Designing a nanobody against an RRM domain from Helobdella robusta

A protein surface that mixes exposed leucines with charged side chains and bare backbone poses a chemical problem. A binder gains by covering the nonpolar groups, but any polar atom buried along with them gives up its water and needs a new partner. Such a surface is found on the target here, an RRM domain-containing protein from the leech Helobdella robusta, whose sequence below may represent just one domain.

Target: EVDGRSIWVGNVDYGATLKGMNKHFEQCGLIKSTKILRDKYSGKPKGFAYIEFLDVVSIKLALKLNESLFCGRQIKVTAKRTNIHGLSTTDRKPRGRGIRSRG

The binder is a nanobody of 124 residues. Both chains are numbered sequentially, so positions do not follow a standard antibody scheme.

Starting design: QVQLQESGGGLVQAGGSLRLSCAASGRTFSIESMGWFRQAPGKEREFVAAINLSSGRTYDADSVKGRFAISRDNAKNTVYLQMNSLKPEDTAVYYCAAQVAPSGSTKSTAKNYWGQGTQVTVSS

Predicted complex (target, then binder):
Amino acid sequence: EVDGRSIWVGNVDYGATLKGMNKHFEQCGLIKSTKILRDKYSGKPKGFAYIEFLDVVSIKLALKLNESLFCGRQIKVTAKRTNIHGLSTTDRKPRGRGIRSRG
Amino acid sequence: QVQLQESGGGLVQAGGSLRLSCAASGRTFSIESMGWFRQAPGKEREFVAAINLSSGRTYDADSVKGRFAISRDNAKNTVYLQMNSLKPEDTAVYYCAAQVAPSGSTKSTAKNYWGQGTQVTVSS
Repeated sequence: EVDGRSIWVGNVDYGATLKGMNKHFEQCGLIKSTKILRDKYSGKPKGFAYIEFLDVVSIKLALKLNESLFCGRQIKVTAKRTNIHGLSTTDRKPRGRGIRSRG
Repeated sequence: QVQLQESGGGLVQAGGSLRLSCAASGRTFSIESMGWFRQAPGKEREFVAAINLSSGRTYDADSVKGRFAISRDNAKNTVYLQMNSLKPEDTAVYYCAAQVAPSGSTKSTAKNYWGQGTQVTVSS
């Protein structure tokens, strides 16, 4: 429902603003809400944001902005989904310490 | 090309009601969704309510849930925002917006259209 109309945006520059995020993603459709995640202790941005669109059609358009340049960085854009299948956007899976080659 | 014209704004006392209208003209057959956003002085524009024109599904912001209702006149490509139980914090310029689906072209962007805005002022 809400997650089906939402994206997760990663590698977001710490200087990014809600206004800037909205301007970048409005080409995908009308935006219901944008939230830049912050560390509750330091108040510093975490480098991630959520954007909820009005219509699910906007998700396909927003995914095409994966690796686009925003605030001088190539951002990550993925669909925000429930963790039914262990979607890789969660941090529950072991990472970075496994026996895995680096690409 | 879609043009949007808002009407119905004005001054009203807290607890009162207003009904905003937004008439769409031009290539209205391509509009996917219509809705309302608002912007108070010194604040970011925020979502208020919207209706998906193919499904009829409506959405509203938590801040207006239960007080505002969006509806549509299909024959005239007009949407309405019934605003009840108005509060001073509802004071803002209200903008009508429309989202048009991307065409089958290689350019895969949505086209968003905005009205000029109508002022709503709620006095205490």

Every structure and outcome described here is a computed view of the interface, and none is a laboratory measurement.

The starting nanobody lies across the target's E26 to K32 segment, which runs from a helix through a loop into a strand, and a second loop carrying L54 and D55. Binder CDR3 follows target Q27 to L30, CDR2 meets target L54 and D55, and framework residues F37, F47 and W114 add nonpolar contact. Each candidate is made from and compared with the reference, the best design so far, which is initially the starting design.

The first candidate carries Q99->L in CDR3, and predicted affinity decreases sharply. Binder Q99 lies against target G29 and L30 and hydrogen bonds to the L30 backbone. Leucine cannot make that bond and may offer too little in return, although the variant yields no reliable complex to inspect.

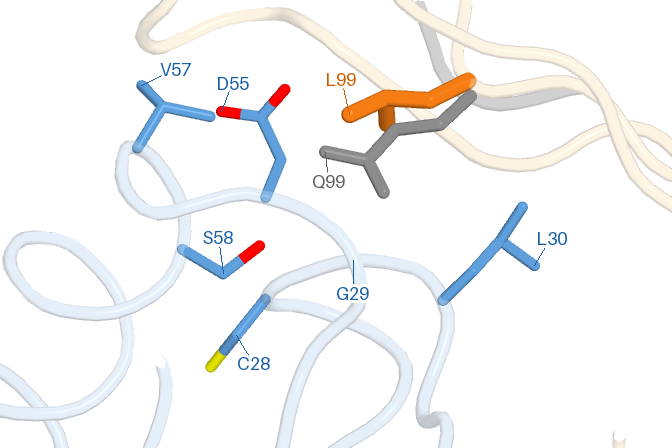
Q99->L overlaid on the reference pose near target G29, L30 and D55, with the old side chain gray, the new one orange and target residues blue. Only one of the repeated predictions is pictured each time, with dashes for its possible hydrogen bonds; the discussion ignores those that don't recur across predictions.

A97->P, at the base of CDR3, is predicted to be severely damaging. The alanine's methyl group touches target L30, whereas the proline variant cannot be placed with confidence. Proline removes a backbone NH and restricts the chain, which could disturb the start of the loop.

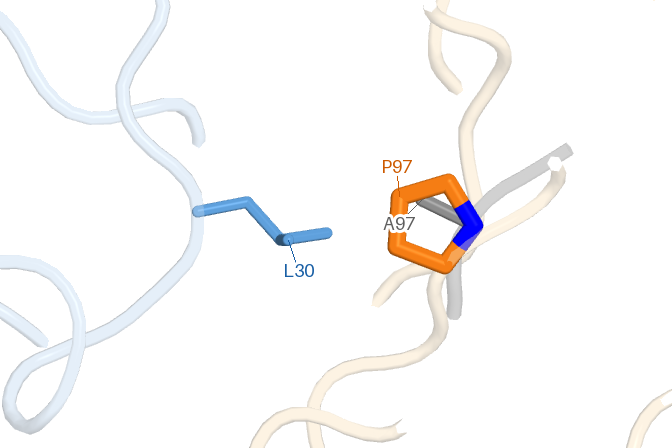
A97->P beside target L30.

The next candidate combines Y59->Q in CDR2 with A97->M and underperforms badly in silico. In the reference, binder Y59 rests against target R5 and A97 against target L30. No dependable binding mode emerges, so the loss of an aromatic face cannot be separated from possible crowding by methionine.

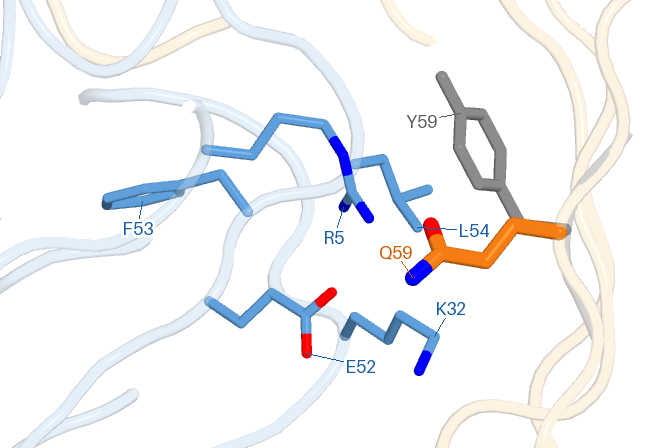
Y59->Q overlaid on the reference pose near target R5, K32 and L54.

With S33->G in CDR1 and Q99->L together, predicted affinity falls steeply. Binder S33 only grazes target D55, while Q99 holds the backbone of target L30. The complex is again uncertain, and since the leucine does comparable harm alone, little can be learned about the glycine.

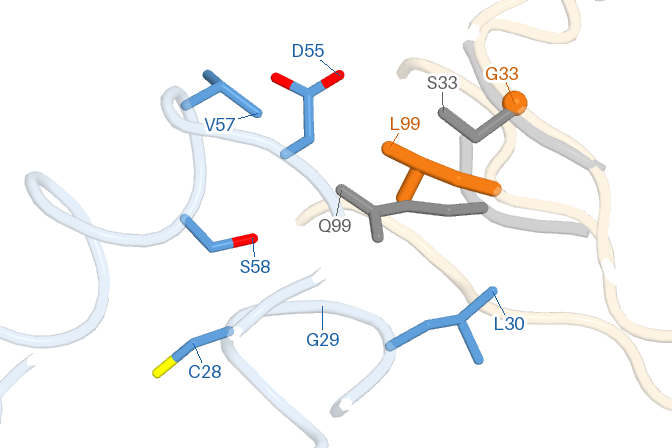
S33->G and Q99->L overlaid on the reference pose near target G29, L30 and D55.

T109->R in CDR3 is predicted to be advantageous. Both threonine and arginine lie against target Q27, so the contacts do not explain the gain, though the longer side chain may cover this helix more fully. This candidate becomes the reference. In its model, binder S33 hydrogen bonds to target D55, and binder Q99 also bonds to target S58.

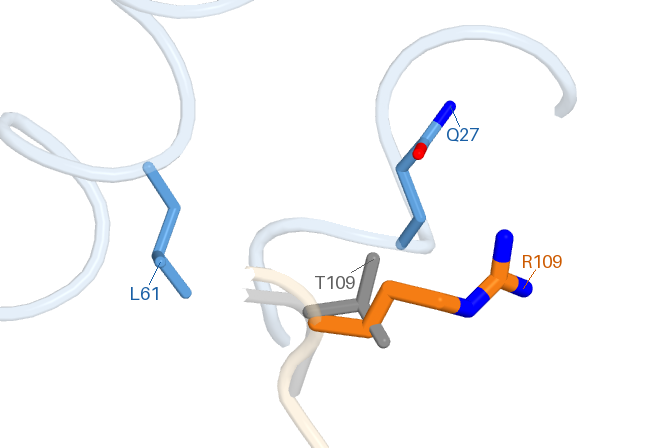
T109->R beside target Q27 and L61.

Two CDR2 edits, A50->T and N52->R, bring a large decrease in predicted affinity. Threonine keeps the alanine's contact with target L54, and arginine turns the asparagine's hydrogen bond with target D55 into a salt bridge. Pairing charges sounds attractive, but a long, flexible side chain must be ordered and partly stripped of water to do it. Either edit could be responsible.

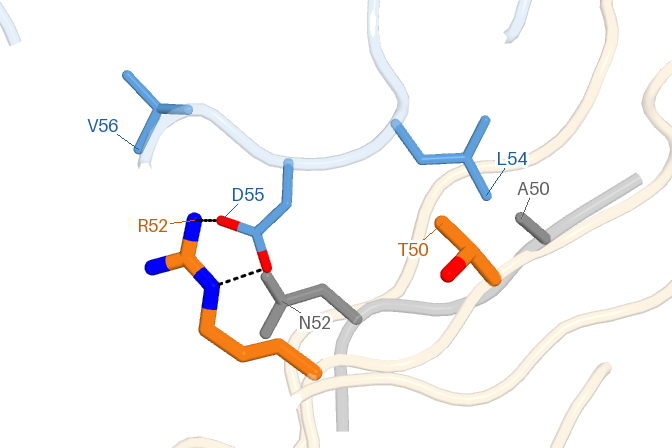
A50->T and N52->R beside target L54, D55 and V56.

Q99->L, now made alongside R109, underperforms the reference in silico. Leucine touches target G29 and D55 but gives up the contact with L30 and the hydrogen bonds to its backbone and to S58. Binder P102 also leaves target L61, and binder A110 loses its backbone bond to target Q27. New contacts elsewhere, including a salt bridge from binder R45 to target E26, apparently do not make up for the looser CDR3.

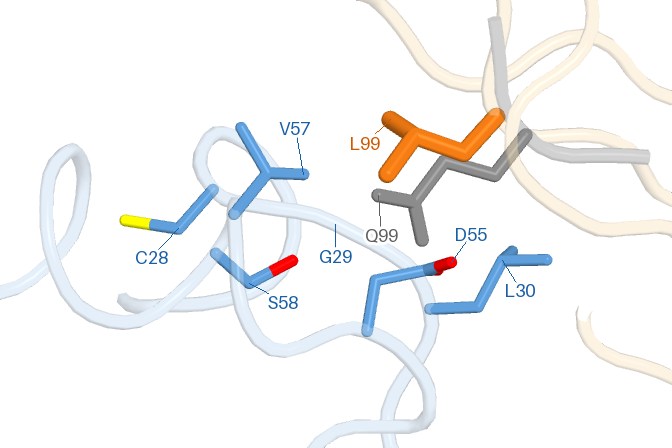
Q99->L among target G29, L30, D55 and S58.

A110->G in CDR3 is predicted to be highly damaging. The backbone hydrogen bond with target Q27 survives, but the alanine's contact with target C28 disappears. In this setting the methyl group may help seat the loop, and glycine adds flexibility that is costly to restrain on binding.

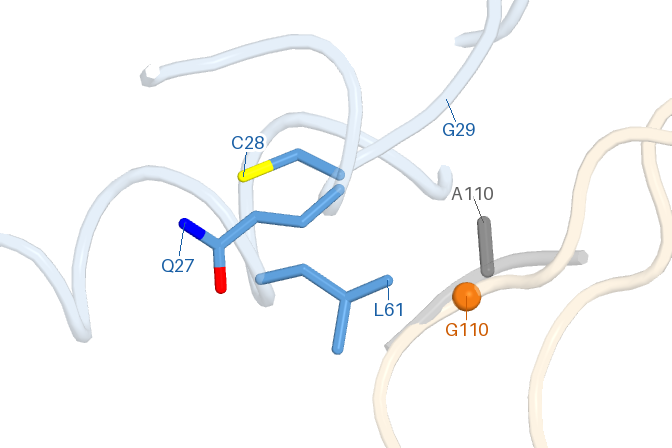
A110->G beside target Q27, C28 and L61.

When S33->R and N52->R are made together, predicted affinity decreases. Each arginine replaces a hydrogen bond to target D55 with a salt bridge, and R33 also reaches target L54. Meanwhile binder Q99 loses target S58 and binder P102 loses target L61. Both candidates containing R52 have underperformed, which suggests that D55 suits a compact polar partner, although neither tests that arginine alone.

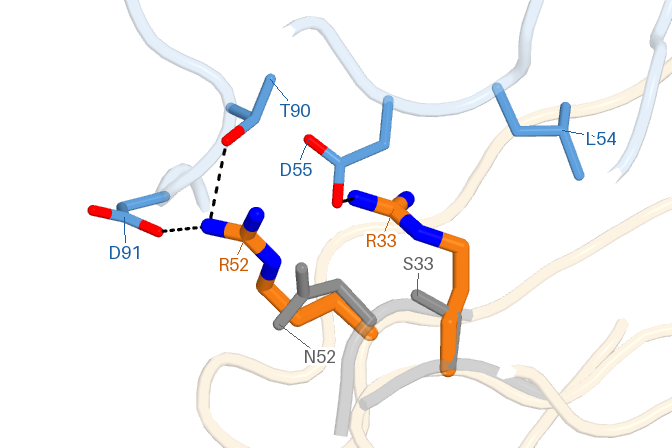
S33->R and N52->R near target L54 and D55, with the earlier binder overlaid on the new pose.

The CDR3 pair A97->L and N112->Y fares far worse than the reference in silico. Both original residues touch target L30, and N112 also contacts G29 and hydrogen bonds to the backbone of E26. The variant has no trustworthy pose. Enlarging two side chains beside the same leucine may overfill the space.

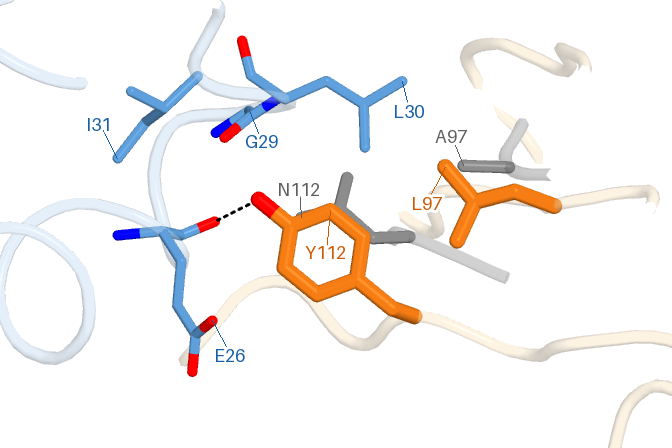
A97->L and N112->Y near target E26, G29 and L30.

A97->P, made on the R109 reference, lowers predicted affinity. Proline retains the alanine's contact with target L30, but binder F37 loses that leucine and binder E44 loses target K19. The ring seems to change how the neighboring framework meets the target.

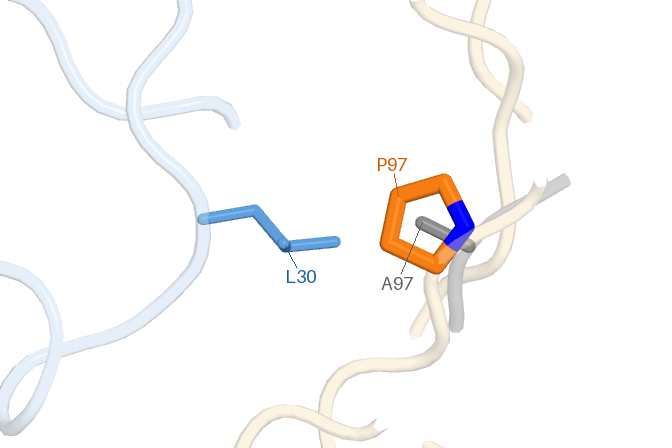
A97->P next to target L30.

N112->I is predicted to be tolerated, with essentially no change. Isoleucine keeps the contacts with target G29 and L30 while giving up the hydrogen bond to the E26 backbone. That bond may contribute little, or nonpolar contact may offset its loss. The reference keeps N112.

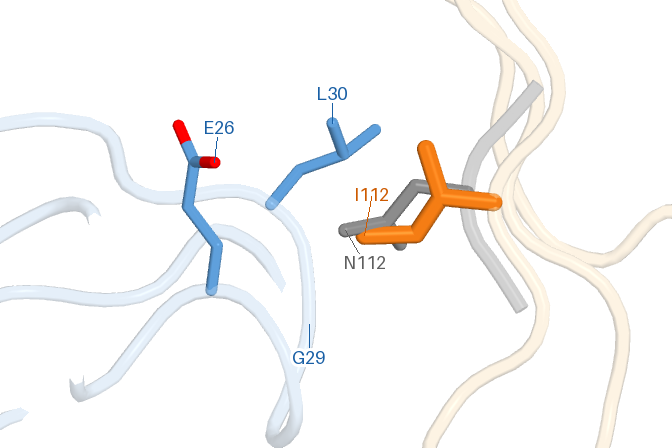
N112->I beside target E26, G29 and L30.

Combining S33->G with Y59->F causes a steep drop in predicted affinity. Glycine removes the serine's hydrogen bond to target D55, and phenylalanine removes the hydroxyl from the ring that lies against target R5. With no credible complex for the variant, it is unclear which loss matters more.

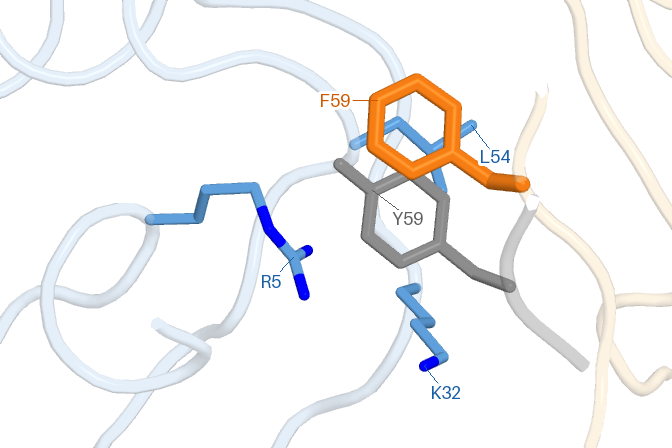
Y59->F near target R5, K32 and L54.

N112->L performs about as well as the reference in silico and is not carried forward. Leucine touches target E26, G29 and L30 without the asparagine's backbone bond. Together with isoleucine, it suggests that this position accepts a medium-sized side chain whether or not it is polar.

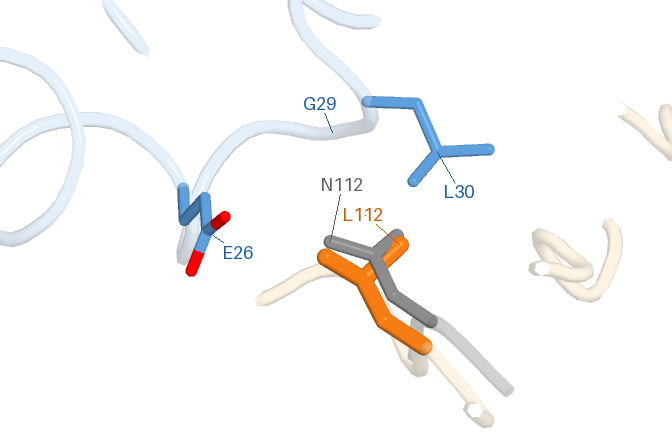
N112->L beside target E26, G29 and L30.

Q99->P with R109->S is predicted to be severely damaging. Proline cannot supply the glutamine's hydrogen bonds to target L30 and S58, and serine is much shorter than the arginine lying along target Q27. Either could unsettle CDR3, but the model is too uncertain to show how.

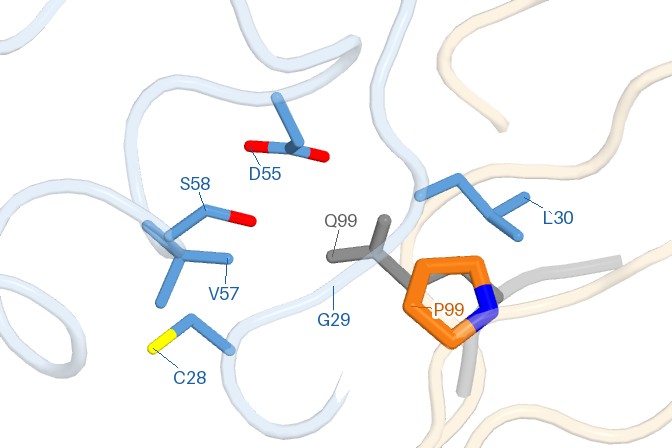
Q99->P near target G29, L30 and S58.

With A50->Y and Q99->F, predicted affinity increases. Where alanine touched only target L54, tyrosine lies against L54 and D55 and hydrogen bonds to the L54 backbone and to D55. Phenylalanine gives up the glutamine's hydrogen bonds but spreads over target C28, G29, L30, D55 and V57. Binder N112 gains a bond to the target G29 backbone, while binder A110 loses its hold on target Q27 and C28.

A broad, flat ring at position 99 may repay the lost polar contacts as leucine does not, but the tyrosine could equally account for the gain. Both edits pass into the new reference.

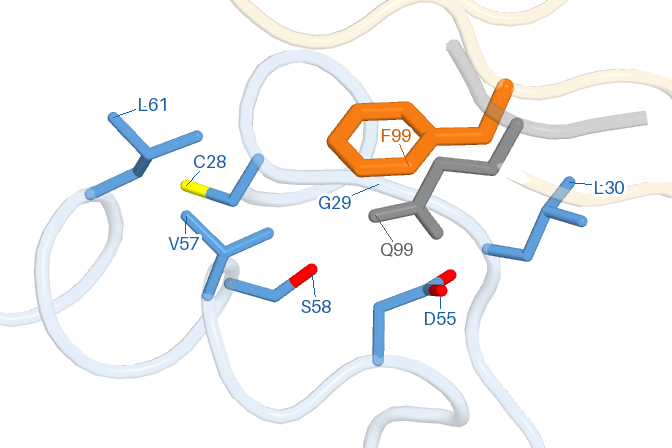
Q99->F among target C28, G29, L30, D55 and V57.

The candidate with A110->G and N112->T outperforms this reference in silico, and both edits are kept. A110 had only slight contact with target Q27 and L61, whereas glycine restores the backbone hydrogen bond to Q27. Threonine keeps the bond to the target E26 backbone and lies against E26 and L30, though it lets go of G29.

The binder also shifts. Its Y50 reaches target L30 but loses the bond to the L54 backbone, its Y59 hydrogen bonds to target K32, its E44 meets target L18, and its S33 no longer bonds to target D55. Glycine at 110 was damaging earlier, when the alanine had a contact with target C28 to lose. Its effect plausibly depends on its surroundings, although threonine's share is not isolated.

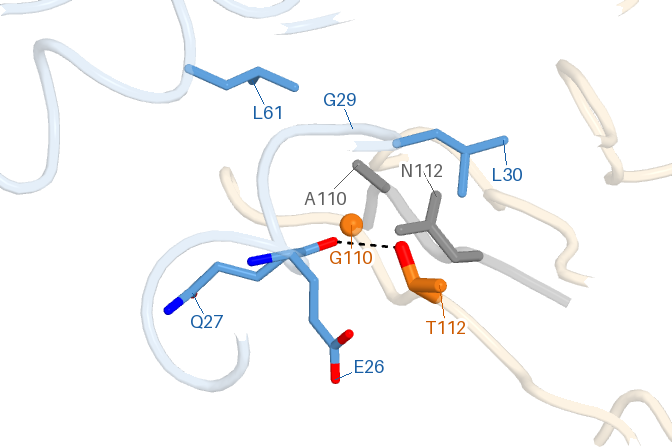
A110->G and N112->T beside target E26, Q27, G29 and L30.

G35->Y in CDR1 produces a large decrease in predicted affinity. The glycine scarcely reaches target L30, while tyrosine contacts both L30 and L54. However, the binder moves, Y50 loses target L30, F47 loses target K32 and E44 loses target L18. The new ring seems to displace useful contacts, so what looks like an empty space may be needed for a close fit.

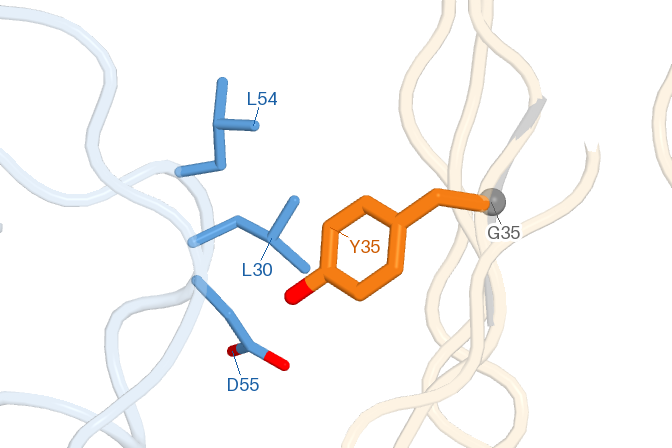
G35->Y near target L30, L54 and D55, with the earlier binder overlaid on the new pose.

The best design overall carries A50->Y, Q99->F, T109->R, A110->G and N112->T. It far outperforms the starting design in silico, and its interface is predicted with confidence.

Final design: QVQLQESGGGLVQAGGSLRLSCAASGRTFSIESMGWFRQAPGKEREFVAYINLSSGRTYDADSVKGRFAISRDNAKNTVYLQMNSLKPEDTAVYYCAAFVAPSGSTKSRGKTYWGQGTQVTVSS

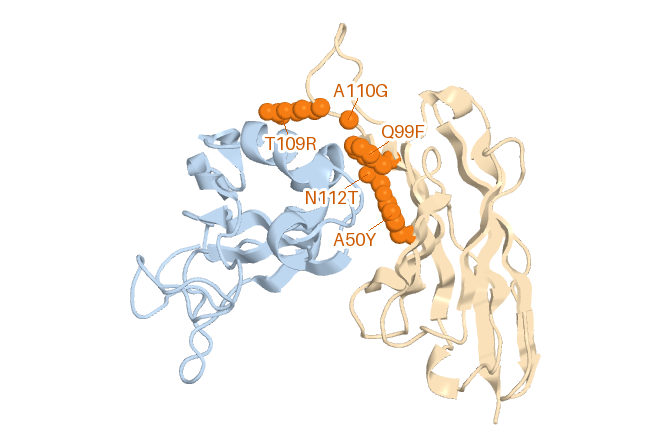
The whole final complex, with the target pale blue, the binder pale orange and the side chains that differ from the start as orange spheres.

For this target, the predictions favor aromatic cover over the exposed leucines, with polar partners around it. Binder F99 spans target Q27 to L30 and reaches L61, which P102 also touches. Binder Y50 bridges target L30 and L54 while hydrogen bonding to D55, and F47 and Y59 cover target K32 and L54. Along the target helix, the predictions favor a long arginine at 109, bonding to Q27 and touching L65, and glycine at 110 in company with threonine at 112. These two bond to the backbone at target Q27 and E26, and binder W114 adds a hydrogen bond to E26. Position 112 appears the most forgiving, having accepted leucine and isoleucine in place of asparagine.

The predictions also favor keeping binder positions 35 and 97 small and leaving a compact asparagine at 52 beside target D55. They disfavor leucine at 99, proline at 97, arginines aimed at D55, and glycine at 110 without its accompanying changes. Extra bulk near target L30 appears to help only where the surrounding contacts can accommodate it.